A helical minibinder against a bacterial ACB domain-containing protein

The starting design is a 94-residue minibinder that lays its second and third helices against a bacterial ACB domain-containing protein. All structures and outcomes here are computed predictions, untested by experiment.

Target sequence: MSDLQARFDQAQIDVKGLSERPANMTLLRLYALYKQGAEGDAHGDKPGFTDIVGRYKFEAWEGLKGTLQDEAKQKYIDLVEELKSGATT

Starting design: SIKKIIKKIIEKLIKIFKKIIKKVLDKIIKNKPEPHAEGARILYKIFKDFIEEVKKRLDKAEKTGGSVEKYLELLKMFVKTFLEFLKYFLELLQ

Folding the sequences together gives this model.
Amino acid sequence: MSDLQARFDQAQIDVKGLSERPANMTLLRLYALYKQGAEGDAHGDKPGFTDIVGRYKFEAWEGLKGTLQDEAKQKYIDLVEELKSGATT
Amino acid sequence: SIKKIIKKIIEKLIKIFKKIIKKVLDKIIKNKPEPHAEGARILYKIFKDFIEEVKKRLDKAEKTGGSVEKYLELLKMFVKTFLEFLKYFLELLQ
């Protein structure tokens, strides 16, 4: 397991331990960075046209198209660290 | 016919619903910080895609001789999903 992968995995644990729940748009960005880091560019079938939340998540992930997996992992880690320090919400 | 009436209702609702969402979107962009504004732009893209799907299903029902039940189901789905969109947009405006 690479050092980056270990830090990515730890950040996923850390985000669950935050004292304050992140803002909804920050949660959406965390989701998108997680998917891009774990699976790369958005793929698979879009959720149905009436599944608004699912579409929201898919569009956020799709918006990261072209971001390298390791780059997305690092951005995820950075965002979690900002949340832990109170630098963002 | 009943099919023609339902079709006209859907077409009028498309125009009305687009105006409502655009007005709420504009208020979010003008009055809320960038995370809310960005979320609203994404939601608006999803809404536009939904409207195009409604138009496509309406056209298909007409071309294939869809039943009254098909038109009514489309209307029900359209109104229900629009109300969900409006709820999410209003939450961003809040």

On helix 2, binder I42, L43 and I46 gather around target Y56, to which binder G39 makes a backbone hydrogen bond. Binder K45 forms a salt bridge with target E59. From helix 3, binder T81, F85 and Y88 cover target I52, while binder F50, E53 and M77 meet the target loop carrying F49 and T50. Each variant is made from the baseline, the best design so far, and its mutations are kept only if it improves on that design.

If F85V were made, predicted binding would probably be about the same. Valine still reaches target I52, suggesting that this contact needs no aromatic ring. Elsewhere, binder E84 gains target I52 while binder F50 loses target F49.

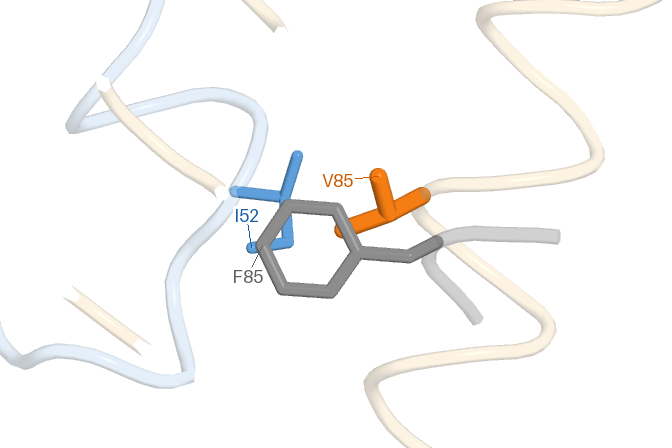
Binder F85V beside target I52, with the old side chain gray, the new one orange and target residues blue. Throughout, dashed lines are the polar contacts of just the one model drawn; a bond that most other predictions lack is treated as absent in the text.

Predicted engagement of the target by the I46V+Y88Q variant intensifies. The smaller valine keeps target R55 and E59 but leaves Y56, and glutamine only grazes target I52 and V53, where tyrosine rested against I52. Binder I42 now reaches target A60, and binder L92 reaches target M25. Less bulk may let the helices settle better, though neither mutation can take sole credit. This variant becomes the baseline.

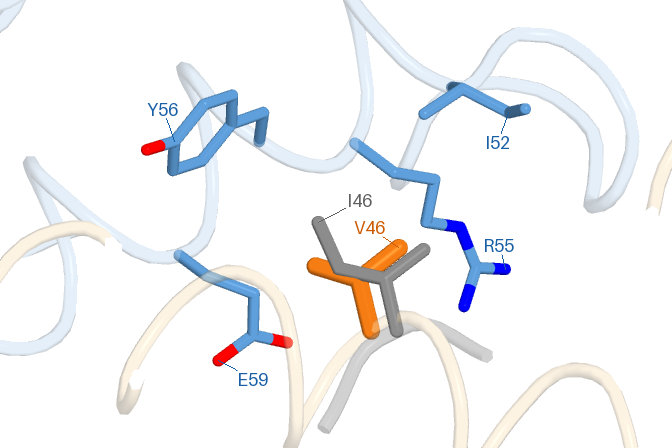
Binder I46V with target I52, R55, Y56 and E59.

The computed affinity of the L43P variant, set against the baseline, comes out ahead. Proline touches target Y56, as leucine did. The hydrogen bond from binder G39 disappears, but binder V46 and F85 gain target Y56, and binder E84 gains target I52. Proline often disrupts helices, yet near the start of this one its compact ring may allow a closer fit. L43P joins the baseline.

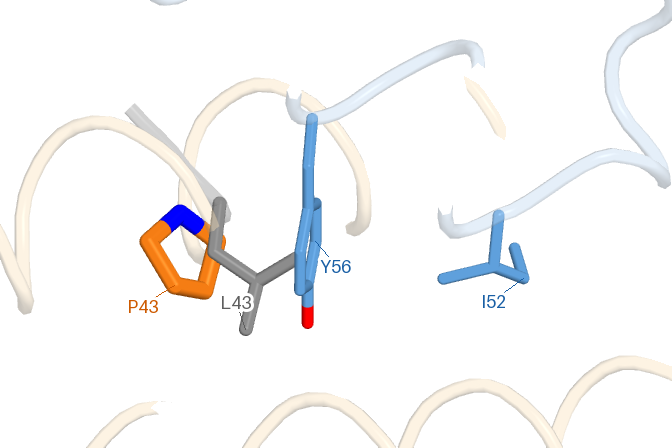
Binder L43P with target I52 and Y56.

F85H probably leaves the binder holding the target about as tightly, by prediction. Histidine keeps target I52 but loses Y56, while binder L93 picks up target M25. Position 85 again appears tolerant, and phenylalanine stays.

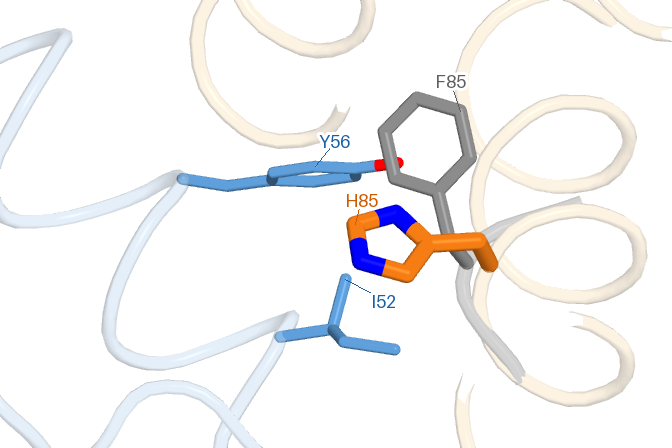
Binder F85H with target I52 and Y56.

Relative to the baseline, I42L lowers predicted affinity. Leucine retains target Y56 and A60 and even adds L28 and E59, so the contacts alone do not explain the loss. Isoleucine branches nearer the backbone, a shape that may suit this site better.

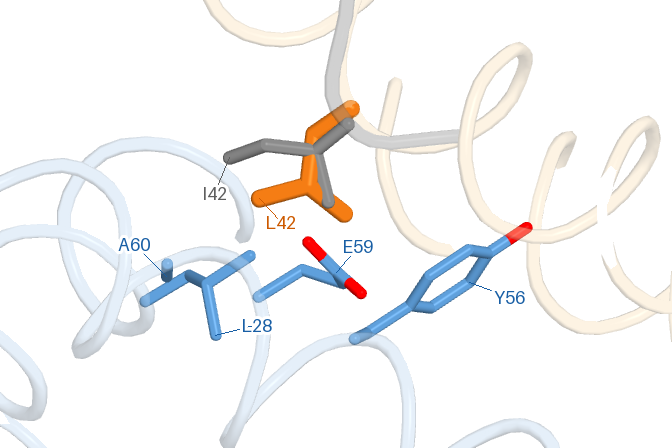
Binder I42L with target L28, Y56, E59 and A60.

With I42L+P43L, modelled binding goes down. Both positions keep their target partners, but the rearrangement seen with proline reverses: binder G39 regains its hydrogen bond, binder V46 and F85 lose target Y56, and binder E84 loses target I52. Because I42L is unfavorable alone, the loss cannot be assigned simply to removing proline.

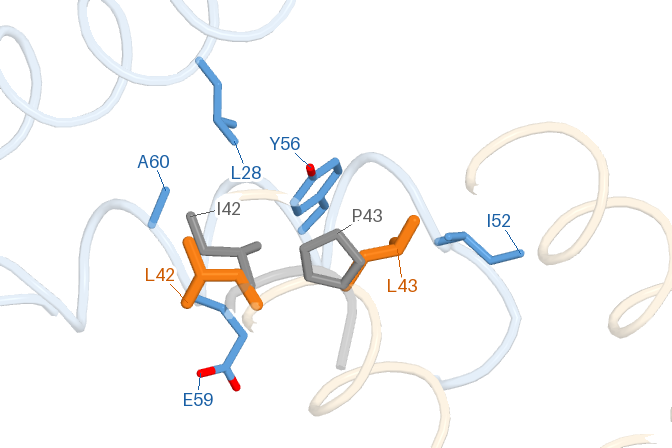
Binder I42L+P43L with target L28, I52, Y56, E59 and A60.

If V46K were made, predicted binding would probably be severely compromised. Valine lies against target R55 and Y56, whereas the lysine variant cannot be placed reliably, so its contacts are unknown. A long, positive side chain is plausibly hard to accommodate in a snug site beside an arginine.

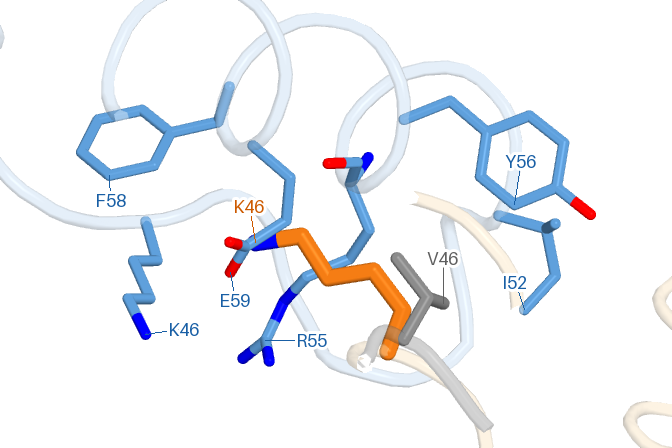
Binder V46K, overlaid on the baseline pose, with target I52, R55, Y56 and E59.

Computed engagement of the target by the L92I variant wanes. Near the end of helix 3, leucine spans target N24, M25, L28 and Y56, while isoleucine keeps only M25 and Y56. The two are similarly hydrophobic, so reach and shape are the likely difference.

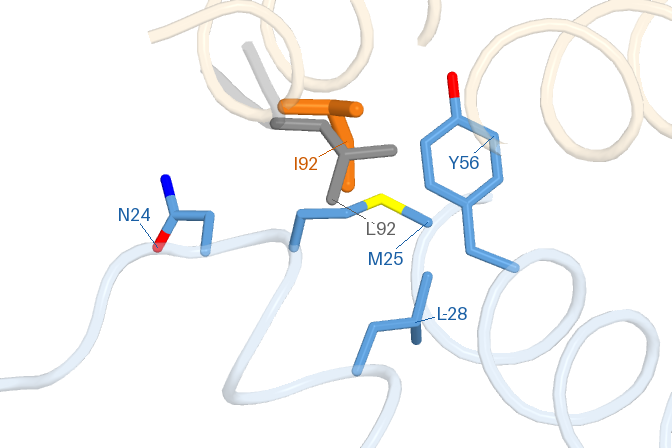
Binder L92I with target N24, M25, L28 and Y56.

The predicted affinity of I42L+Q88Y comes out far behind the baseline. Binder residue 42 loses target Y56, and the tyrosine at 88 trades target I52 and V53 for N24 while keeping Y56. The pose shifts, parting binder T81 from target T50 and I52 and breaking the backbone hydrogen bond from binder F89 to target Y56. The loss exceeds that of I42L alone, suggesting that the tyrosine adds to it.

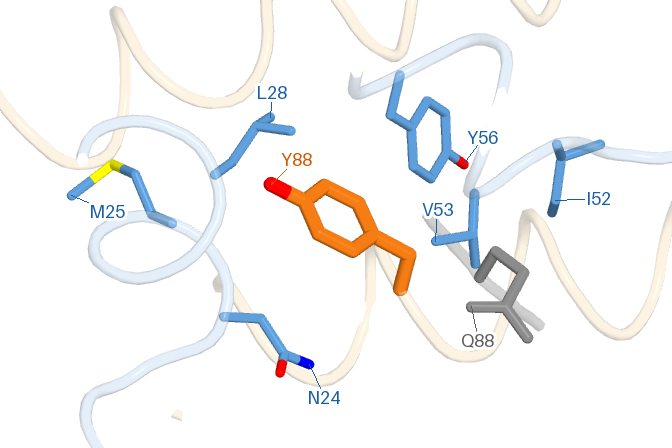
Binder Q88Y with target N24, M25, L28, I52, V53 and Y56.

I28V+Q88Y is expected to leave the binder holding the target far less tightly. Binder residue 28, on helix 1, has no stable target contact in either form. The tyrosine again abandons target I52 and V53 for N24, and binder F89 again loses its hydrogen bond. Binder E84 and L92 also lose target I52 and L28, respectively. The repeated pattern implicates Q88Y, although it is not tested alone.

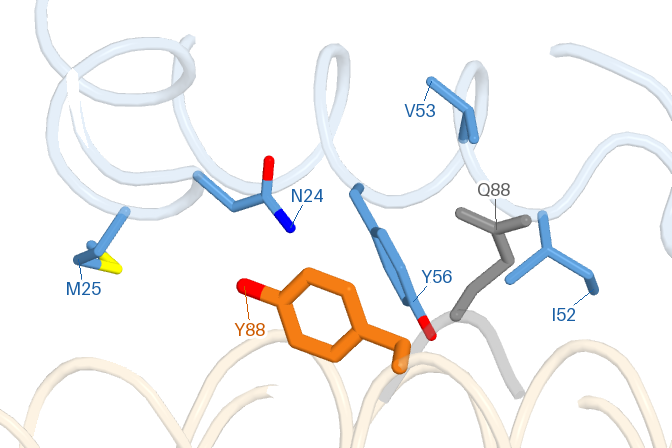
Binder Q88Y with target N24, M25, I52, V53 and Y56.

Against the baseline, R41K+D49N lowers computed affinity. Lysine gives up arginine's faint touch on target E59 and G63. Asparagine removes a negative charge near target E59 and hydrogen bonds to target R55. That exchange looks favorable, so the contacts do not readily explain the result.

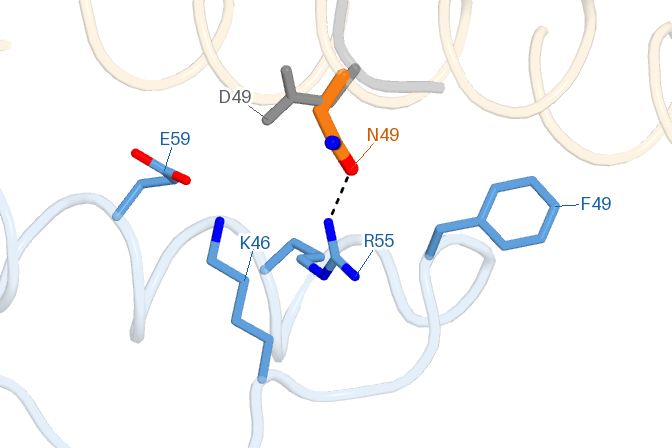
Binder D49N with target K46, F49, R55 and E59.

For E38M+L92I, predicted binding goes down. Methionine fails to keep glutamate's contact with target M25, and isoleucine again loses target N24 and L28. L92I is already unfavorable alone, leaving the contribution of E38M uncertain.

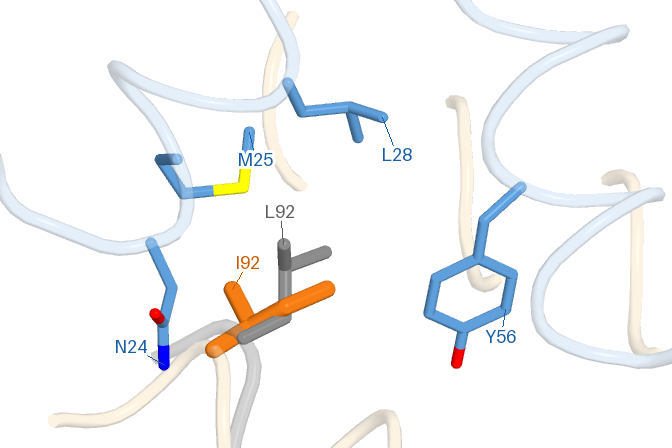
Binder L92I with target N24, M25, L28 and Y56.

If K45A+D49R were made, modelled binding would probably be compromised. Alanine still touches target E59, but sheds both the salt bridge and the like-charge approach to target K46. Arginine forms salt bridges with target E59 and E62, yet brings its own positive charge near target K46. Moving the charge along the helix may therefore merely relocate the repulsion.

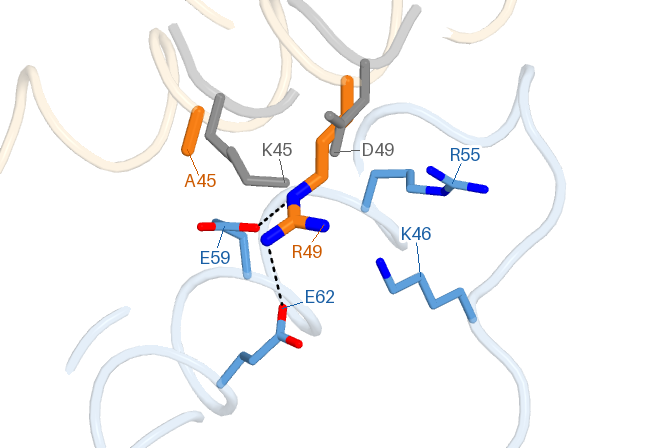
Binder K45A+D49R with target K46, R55, E59 and E62.

Predicted engagement of the target by the K45R+V46F variant wanes sharply. Arginine keeps the salt bridge to target E59 and hydrogen bonds to its backbone. Phenylalanine adds target F49 and I52, and binder D49 gains salt bridges to target K46 and R55. However, binder M77 and T81 lose target T50, and T81 also loses target I52. The large ring may wedge helix 3 away, although its effect is not isolated.

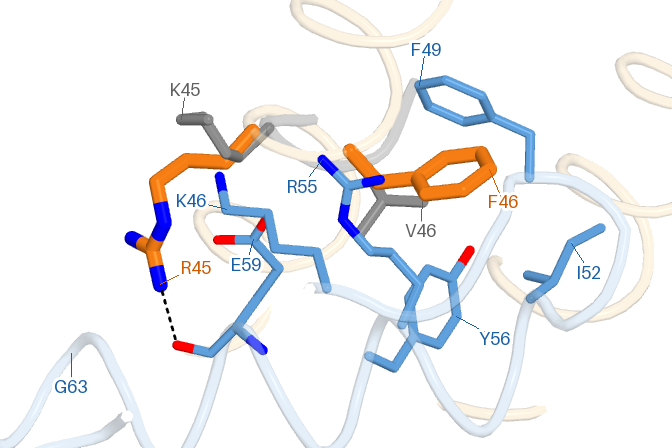
Binder K45R+V46F with target K46, F49, I52, R55, Y56 and E59.

The computed affinity of R57K comes out about even with the baseline. Lysine lies against target F49 as arginine does, presumably because either offers the ring a long aliphatic stem. Arginine is retained.

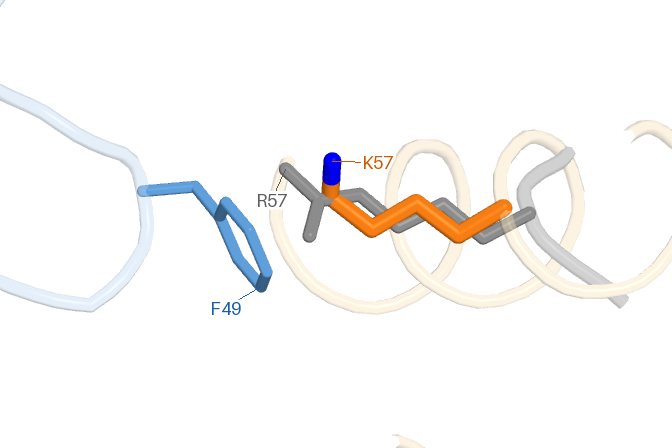
Binder R57K with target F49.

R41M+I42R is predicted to leave the binder holding the target much less tightly. Methionine loses the light contacts at position 41. The new arginine leaves target Y56 and A60 for E59 and G63, forming a salt bridge with E59, and binder L92 also loses target Y56. The added ion pair seems a poor substitute for nonpolar packing around that tyrosine.

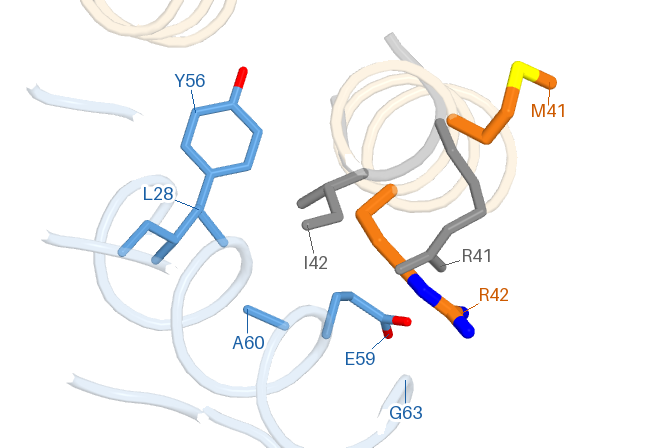
Binder R41M+I42R with target L28, Y56, E59, A60 and G63.

G39Y+E91Y keeps predicted affinity roughly at baseline. Tyrosine 39 rests on target M25, which glycine only brushed, and binder Q94 gains a backbone hydrogen bond with target N24. Binder residue 91 keeps its own backbone hydrogen bond to target N24. The extra contacts bring no evident benefit, and neither mutation is kept.

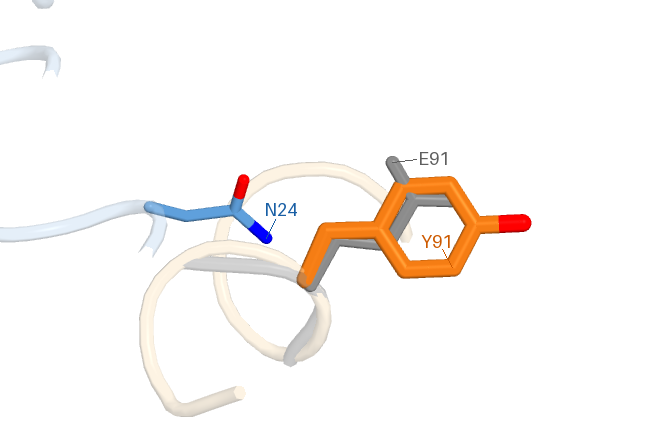
Binder E91Y with target N24.

The best design overall carries L43P+I46V+Y88Q. It is predicted to bind far better than the starting design, with a confidently modelled interface.

Final design: SIKKIIKKIIEKLIKIFKKIIKKVLDKIIKNKPEPHAEGARIPYKVFKDFIEEVKKRLDKAEKTGGSVEKYLELLKMFVKTFLEFLKQFLELLQ

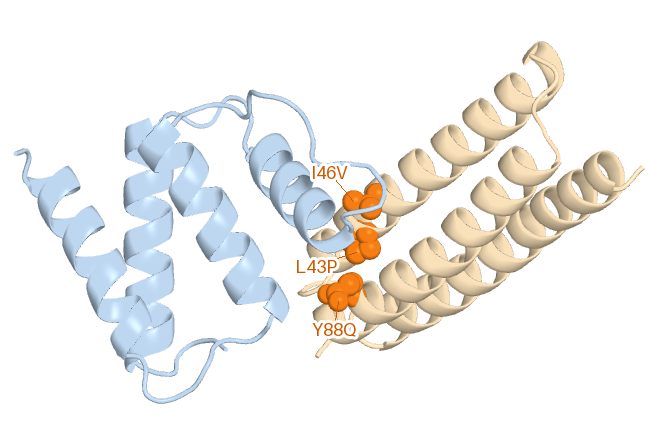
The final complex, with the target pale blue, the binder pale orange and the side chains of L43P+I46V+Y88Q as orange spheres.

The predictions favor a binder that closely surrounds target Y56 and I52 while holding the target's F49 and T50 loop at one end and its N24, M25 and L28 patch at the other. At the binder's center, they favor isoleucine at 42, compact proline and valine at 43 and 46, and glutamine over tyrosine at 88. Leucine at binder position 92 reaches the patch, and binder F50, E53, R57, M77 and T81 cover the loop. Binder K45 and D49 are best left in place on this evidence, whereas positions 39, 57, 85 and 91 tolerate the replacements tried.

The predictions disfavor bulk or positive charge at binder position 46, arginine at 42, and exchanging leucine and isoleucine at 42 or 92, though some of these lessons rest on paired mutations. Above all, they favor preserving the fit of both helices over adding salt bridges or contacts at its expense.